Antibody recognition of a bacterial HEPN domain protein

The target is a HEPN domain-containing protein from Spartinivicinus, and the sequence used here may represent just one of its domains.

Target sequence: MHTSLTKAELDRALIKATEMWEKSDDSDYLAKSLLYHNQLVKELDAVYKAAKLYLHSGNGAKEHTKLIRAIDKVEQIEPIKKW

The binder is an antibody Fv, made of heavy and light variable domains.

Starting design: VH: EVQLQQSGAELVRPGALVKLSCKASGFTYTAYATHWVKQRPEQGLEWIGRIFPETGYSIYDPKFQGKASITADTSSNTAYLQLSSLTSEDTAVYYCARSIIGYFYSYLDYWGQGTSVTVSS VL: DIQMTQSPASLSVSVGETVTITCRASENIGFNLAWYQQKQGKSPQLLVYAADDLADGVPSRFSGSGSGTQYSLKINSLQSEDFGNYYCQHYSFPGRFTFGGGTKLEIK

Backbone model:
Amino acid sequence: MHTSLTKAELDRALIKATEMWEKSDDSDYLAKSLLYHNQLVKELDAVYKAAKLYLHSGNGAKEHTKLIRAIDKVEQIEPIKKW
Amino acid sequence: EVQLQQSGAELVRPGALVKLSCKASGFTYTAYATHWVKQRPEQGLEWIGRIFPETGYSIYDPKFQGKASITADTSSNTAYLQLSSLTSEDTAVYYCARSIIGYFYSYLDYWGQGTSVTVSS
Amino acid sequence: DIQMTQSPASLSVSVGETVTITCRASENIGFNLAWYQQKQGKSPQLLVYAADDLADGVPSRFSGSGSGTQYSLKINSLQSEDFGNYYCQHYSFPGRFTFGGGTKLEIK
């Protein structure tokens, strides 16, 4: 079984999860879990990219601000670590 | 180049039905949601609803339940807004717009030019 | 439904001034807020997404800020092409998508 997820596969899953959520058809929390983790992964990827740009910029002020803002967005998502 | 090309202006009588179109180009149509937004003269923006073209699943703001019907045709990359039982309150410019798929990312990054609908007795 | 309260409804200012427009959500929407600009006779255009991320091609004199329930759009050194209407929009659960009432920005 391949572990790679294509964008097309993810998009179809997100569409289905959105439909399940909006129809209140999510008794096993599969849709909620996917939507939450998709948001978290996208914002963590933004942190990763901002961190790389900051390091390549030699401590650039604009890049530092973008990194702080990316981290702040991750911290606004209801964190899994509270579990 | 991302484009959303909307159909031409409509002049219709009360009680009639109108169907507006929004043709997409320059992007993978089924990878995005299509939204419709109403703007009455000198008024703000009202979200009507959204469709996922790949599945045909749509949702509506409660104000537009029974008034609006959104459909999509993936063979022509075209979304449609149908408005029924028209009254003067339906006189507005109607915009289509797109968002990426993902519940928490539904900001509207590209908009069509708008279609003017005038309901006159 | 999540209500968006935008203020002021209109603002008369001169070129070169700094303008701040605010938007309040009735519930916590996190960073799930966008700002749109609509020039007279044109369709809206995305300015800011995720509360503080500038859309591509938007001049750096625009900035967004805020989180939770309070958000601001700031325009530094206002230019003549910046006059028009501005709308906030949330895209958070549980609501669907609601626009603020708009702010008309006029030349003094």

The site is helical. One stretch runs from D11 to K23 and includes I15, T18, E19, W21 and E22; another offers L35, Y36, N38, Q39, K42 and E43; a third carries R69, D72, K73, Q76 and I77. Target residues have no prefix, while H: and L: mark the antibody's heavy and light chains, each numbered sequentially. The structures are models, so every effect on binding is a prediction rather than a measurement.

At the start, CDR-H2 lies along the first stretch, CDR-H3 reaches from L14 to E43, and the light chain meets W21 and the area around K73. Each trial mutates the template, meaning the best design so far.

The first trial combines H:F52K in CDR-H2 with H:Y103L in CDR-H3 and ranks far worse. In the template, H:F52 rests on I15 and T18, and H:Y103 on W21 and L35. The mutant yields no reliable bound structure, so its contacts cannot be read. Removing both rings from largely nonpolar surfaces, and putting a charge on one, is a plausible cause.

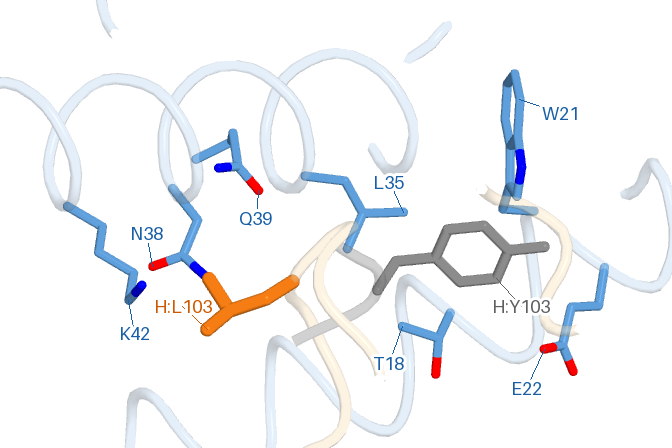
H:Y103L is shown near target W21, L35 and Q39, with the old side chain gray, the new one orange and target residues blue. In every panel, a dashed line is a polar contact in that particular model; the text follows the consensus of the predictions, so the two can differ.

H:F104L in CDR-H3, with L:A50Q in CDR-L2, ranks better. The phenylalanine lies against L35 and Q39; the leucine fits against W21, Y36 and Q39, and its backbone hydrogen-bonds to Q39. L:Q50 keeps the backbone bond to K73 and adds hydrogen bonds to K42 and E43, which H:Y105 releases. An amide can both donate and accept, suiting these opposite charges, though either mutation could supply the gain. Both enter the template.

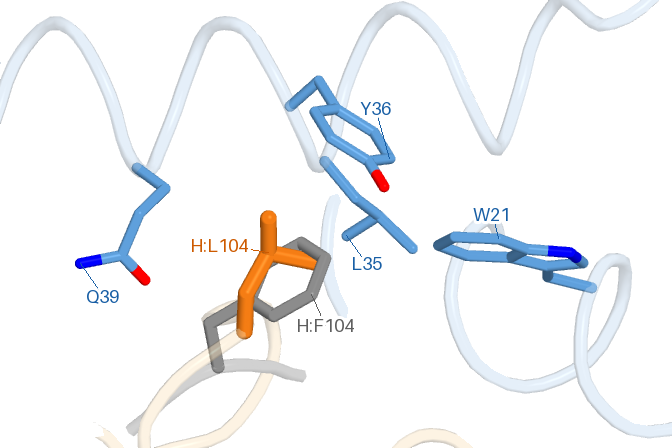
H:F104L is shown with target W21, L35, Y36 and Q39.

With H:T30W in CDR-H1 and H:G102F in CDR-H3, predicted affinity is lower. The tryptophan spreads over A8, D11, R12 and I15, where threonine only grazes I15. The phenylalanine trades glycine's backbone bond to N38 for packing on L14, L35, N38, Q39 and K42. Its neighbor H:Y103 loses N38, Q39 and K42, so the new ring may be displacing useful contacts.

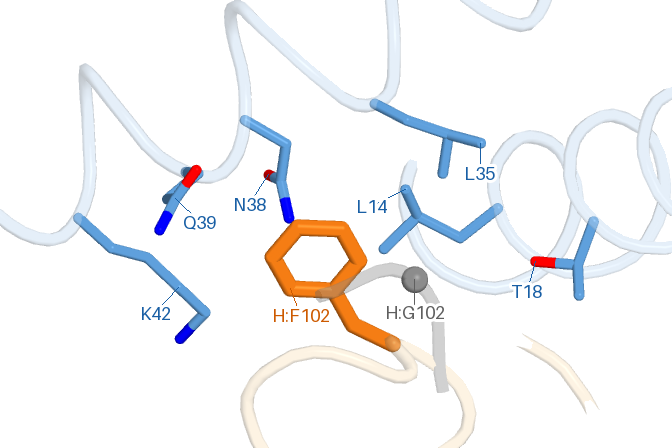
H:G102F is shown among target L14, L35, N38, Q39 and K42.

The pairing of H:Y105W in CDR-H3 and L:Y91R in CDR-L3 is predicted to stabilize the complex. Tryptophan retains tyrosine's packing and backbone bond at Q39, and its broader ring extends to E43, K73 and I77. Arginine forms a salt bridge with E22, which L:Y91 scarcely reaches. Nearby, H:Y107 gains a hydrogen bond to K42. Wider coverage and charge pairing may both contribute, and both mutations are carried forward.

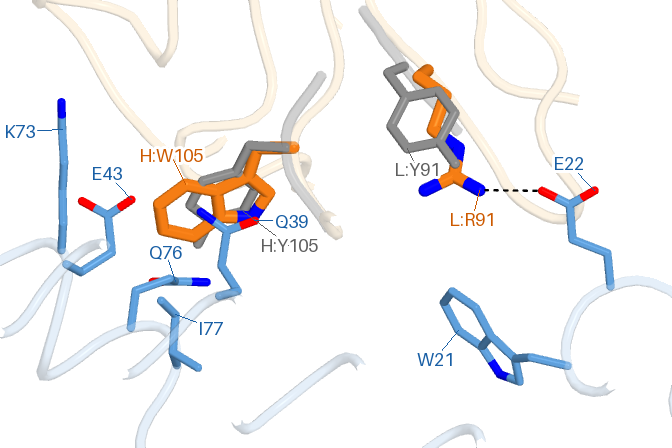
H:Y105W and L:Y91R are shown with target E22, Q39, E43, K73 and I77.

Introducing H:G102P in CDR-H3 and L:D52L in CDR-L2 lowers predicted affinity sharply. Proline touches L14, but the backbone bond to N38 disappears, as does that from H:W105 to Q39. Leucine leans on R69 and cannot replace aspartate's salt bridge with K73. Proline lacks an amide hydrogen and restricts the backbone, so loop strain may compound the lost charge pair.

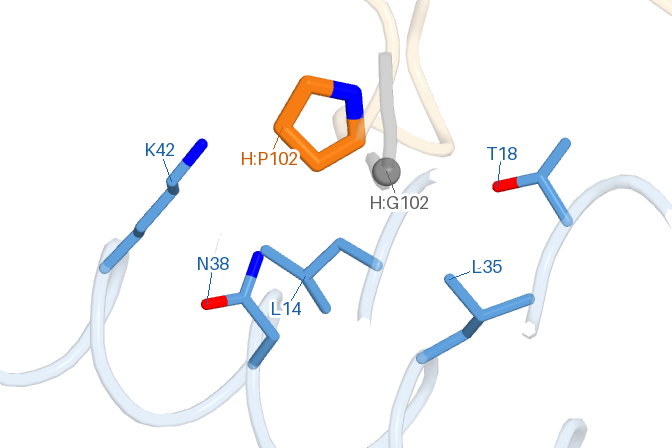
H:G102P is shown near target L14, L35 and N38.

H:T55S in CDR-H2 and H:Y107D in CDR-H3 leave the ranking about level, and the template stands. Serine preserves threonine's hydrogen bond to E19 without its packing. Aspartate gives up tyrosine's bond to K42 and finds no lasting partner. Neither the threonine methyl nor that bond appears essential.

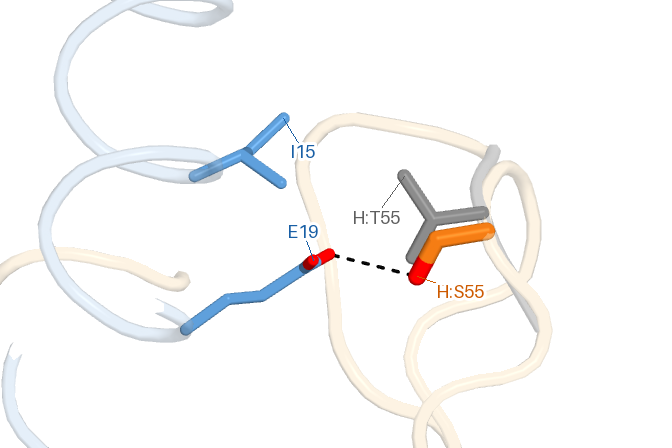
H:T55S is shown beside target I15 and E19.

A design carrying H:Y57S in CDR-H2 and the reversion L:Q50A in CDR-L2 underperforms in silico. H:Y57 covers E19, E22 and K23 and hydrogen-bonds to E22, whereas serine touches only E19. Alanine keeps the backbone bond to K73 but forfeits K42 and E43. Both replacements are probably too short for the roles they inherit.

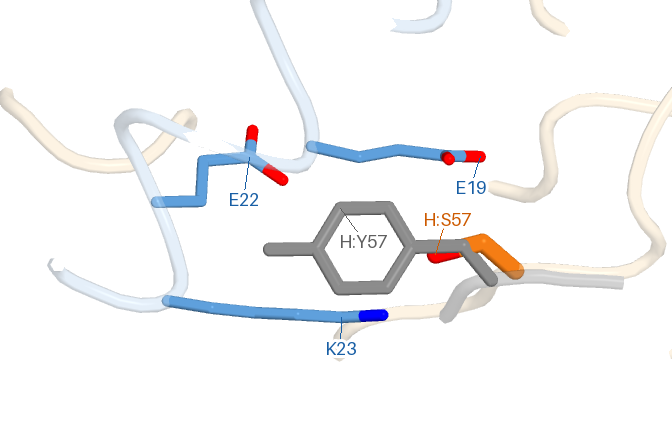
H:Y57S is shown against target E19, E22 and K23.

Next, H:Y107W in CDR-H3 with L:F31G in CDR-L1 ranks worse. Tryptophan merely brushes K42, losing the tyrosine's hydrogen bond. Glycine removes a ring that lies across D72, K73 and Q76, leaving a faint touch on Q76. Since the K42 bond seems dispensable in the H:Y107D trial, the missing phenylalanine is the likelier cost.

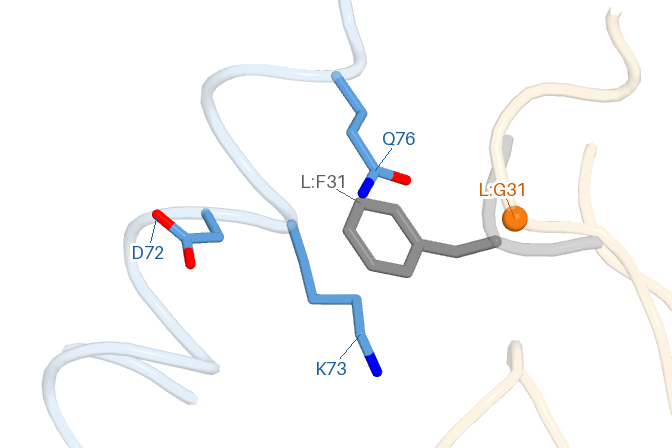
L:F31G is shown with target D72, K73 and Q76.

Together, H:R50F in CDR-H2 and L:F93Y in CDR-L3 are predicted to destabilize the complex. Phenylalanine hardly meets E22, arginine's salt-bridge partner, and H:Y57 also loses its bond to that glutamate. L:Y93 sits on W21 and E22 much as L:F93 does. The contacts therefore point toward the loss of polar partners for E22.

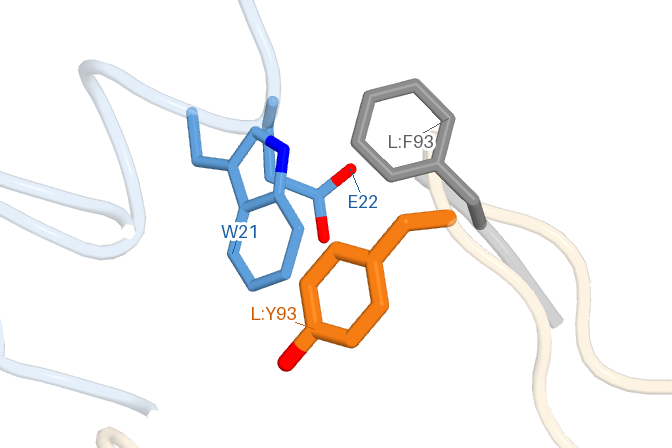
L:F93Y is shown beside target W21 and E22.

Predicted affinity is essentially unchanged by H:I59Y in CDR-H2 with H:Y107D in CDR-H3, and neither is kept. Tyrosine settles against E22, which isoleucine only skims, while aspartate again drops the K42 bond. H:F52 and H:T55 shift from E19 toward I15, so the new contacts may simply offset those lost.

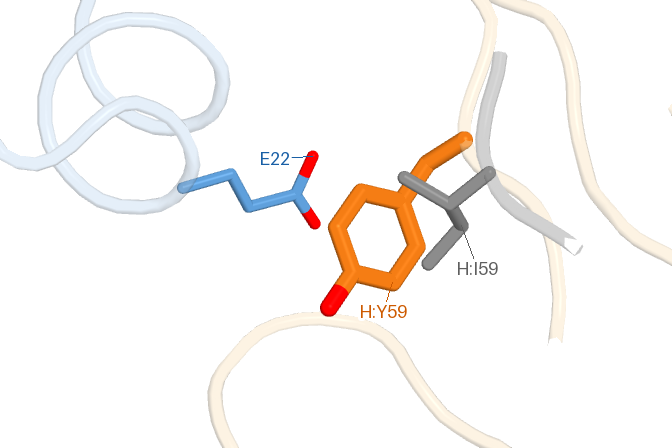
H:I59Y is shown next to target E22.

The combination of H:R50H in CDR-H2 and H:L104T in CDR-H3 ranks far worse. Histidine, usually neutral, offers E22 a hydrogen bond in place of a salt bridge, and the H:Y57 bond to E22 is lost again. Threonine keeps L35 and adds a side-chain bond to Q39, but gives up leucine's packing on W21, Y36 and Q39. These hydrogen bonds seem poor compensation for charge pairing and nonpolar burial.

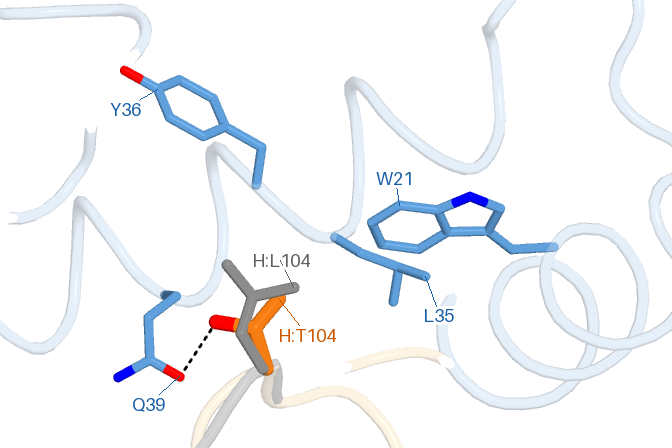
H:L104T is shown with target W21, L35, Y36 and Q39.

H:I101L in CDR-H3, alongside L:G95S in CDR-L3, gives lower predicted affinity. Leucine, branching farther from the backbone, keeps I15 but loses isoleucine's contact with T18. Serine hydrogen-bonds to E22, which glycine barely reaches, yet L:R91 loses its salt bridge there and L:F93 its packing. The added hydroxyl may disturb a better arrangement.

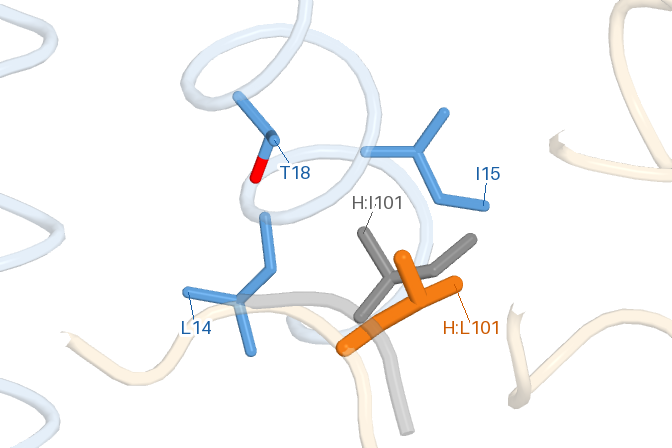
H:I101L is shown near target L14, I15 and T18.

When H:T55R in CDR-H2 accompanies L:F93Y in CDR-L3, the design ranks about the same and is not adopted. Arginine turns the hydrogen bond to E19 into a salt bridge and touches I15, but approaches the like-charged K16, perhaps canceling the benefit. Tyrosine keeps the ring on W21 and E22, adding bonds to S24 and the W21 backbone. Its apparent tolerance here strengthens the case against H:R50F in the earlier pair.

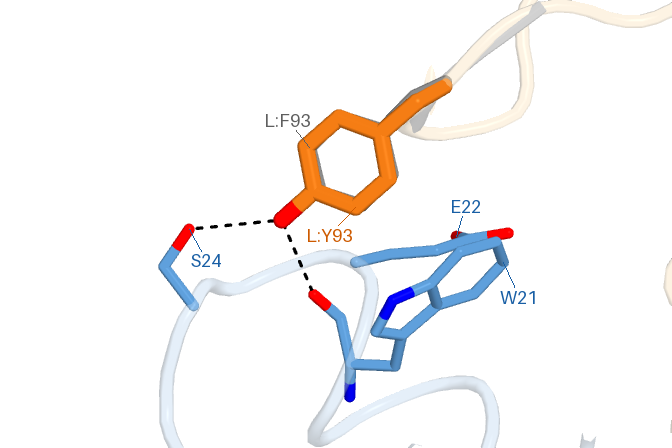
L:F93Y is shown with target W21, E22 and S24.

H:A31P in CDR-H1 with H:F52L in CDR-H2 performs on a par with the template in silico, so the template stays. Proline makes fuller contact with D11 than alanine does, and leucine occupies phenylalanine's place on T18 and E19, although H:Y57 loses its E22 bond. Position H:52 thus seems to accept a nonpolar side chain without a ring.

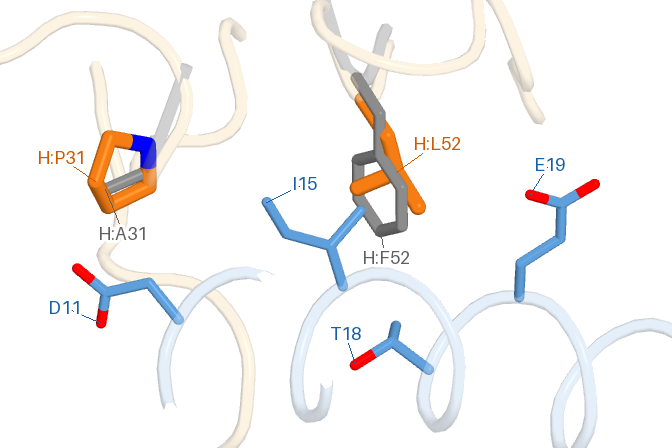
H:F52L and H:A31P are shown with target D11, I15, T18 and E19.

Two CDR-H3 mutations, H:Y103K and H:Y107L, are predicted to destabilize the complex severely. H:Y103 spans N38, Q39 and K42, but lysine touches only K42, itself positive. Leucine has no stable contact in place of the H:Y107 bond to K42. The H:W105 backbone bond to Q39 and the L:Q50 bond to K42 also vanish. Given the tolerance of H:Y107D, the lysine is the stronger suspect.

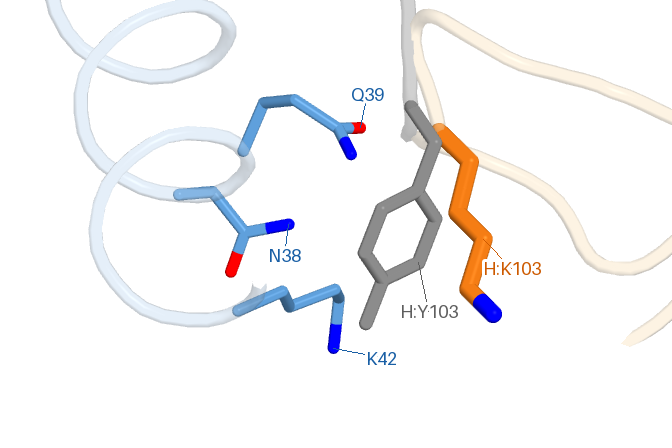
H:Y103K is shown with target N38, Q39 and K42.

In the same loop, H:Y103F with H:W105G ranks worse. Phenylalanine holds N38 and K42 but slips off Q39. Glycine retains none of tryptophan's contacts with Q39, E43, K73 and I77, and H:L104 comes away from W21 and L35. The large ring may help seat its neighbors as well as cover the target.

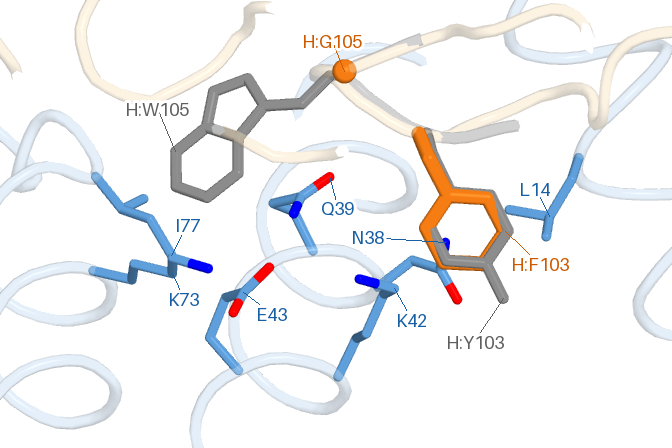
H:Y103F and H:W105G are shown with target N38, Q39, K42, E43, K73 and I77.

H:Y57E in CDR-H2 and L:D52E in CDR-L2 underperform the template in silico. H:E57 stays on E19 and forms a salt bridge with K23, but abandons tyrosine's packing and bond at E22. L:E52 preserves aspartate's bridge to K73 and adds one to R69. The new bridges bring no net benefit, possibly because H:E57 replaces a ring with an acid close to E19 and E22.

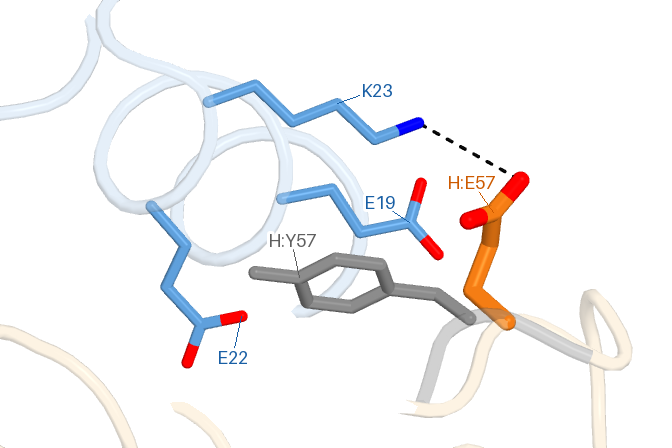
H:Y57E is shown against target E19, E22 and K23.

Pairing H:Y103F and H:Y107D in CDR-H3 has little effect on predicted affinity, and the template is retained. Phenylalanine reproduces tyrosine's packing on N38, Q39 and K42, while aspartate once more lets go of K42. The ring at H:103 appears to matter more than its hydroxyl, which suggests that H:W105G drives the preceding loss with H:Y103F.

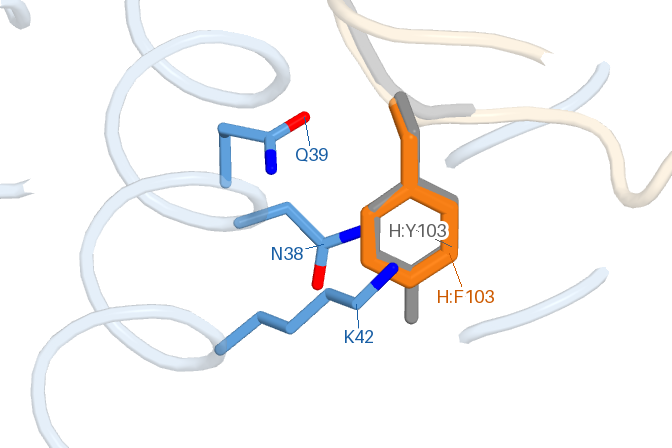
H:Y103F is shown with target N38, Q39 and K42.

The best design overall carries H:F104L, H:Y105W, L:A50Q and L:Y91R. It ranks better than the start, and its interface is modeled with confidence.

Final design: VH: EVQLQQSGAELVRPGALVKLSCKASGFTYTAYATHWVKQRPEQGLEWIGRIFPETGYSIYDPKFQGKASITADTSSNTAYLQLSSLTSEDTAVYYCARSIIGYLWSYLDYWGQGTSVTVSS VL: DIQMTQSPASLSVSVGETVTITCRASENIGFNLAWYQQKQGKSPQLLVYQADDLADGVPSRFSGSGSGTQYSLKINSLQSEDFGNYYCQHRSFPGRFTFGGGTKLEIK

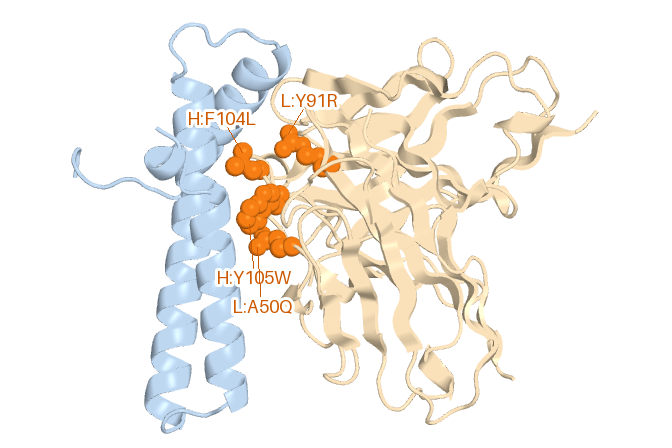
The final complex is shown with the target pale blue, the binder pale orange and side chains that differ from the start as orange spheres.

Because the mutations come in pairs, the roles of individual positions are inferred. The predictions favor a closely fitted CDR-H3: isoleucine at H:101 on I15 and T18, glycine at H:102 bonding to N38, an aromatic ring at H:103 across N38, Q39 and K42, leucine at H:104 against W21, L35 and Y36, and tryptophan at H:105 reaching from Q39 to I77.

Around this core, they favor arginines at H:50 and L:91 paired with E22, tyrosine at H:57 over E19, E22 and K23, and glutamine at L:50 bonding to K42 and E43. K73 is met by acids at L:52 and L:53, the latter never varied, and by a ring at L:31. A nonpolar residue suits H:52 and an aromatic one L:93, while H:31, H:55, H:59 and H:107 allow some latitude.

The predictions argue against bulk or proline at H:102, lysine at H:52 or H:103, stripping the rings from H:57, H:105 or L:31, and exchanging the salt bridges to E22 for neutral contacts. On this target, an added contact is of little predicted value when it displaces one that already fits.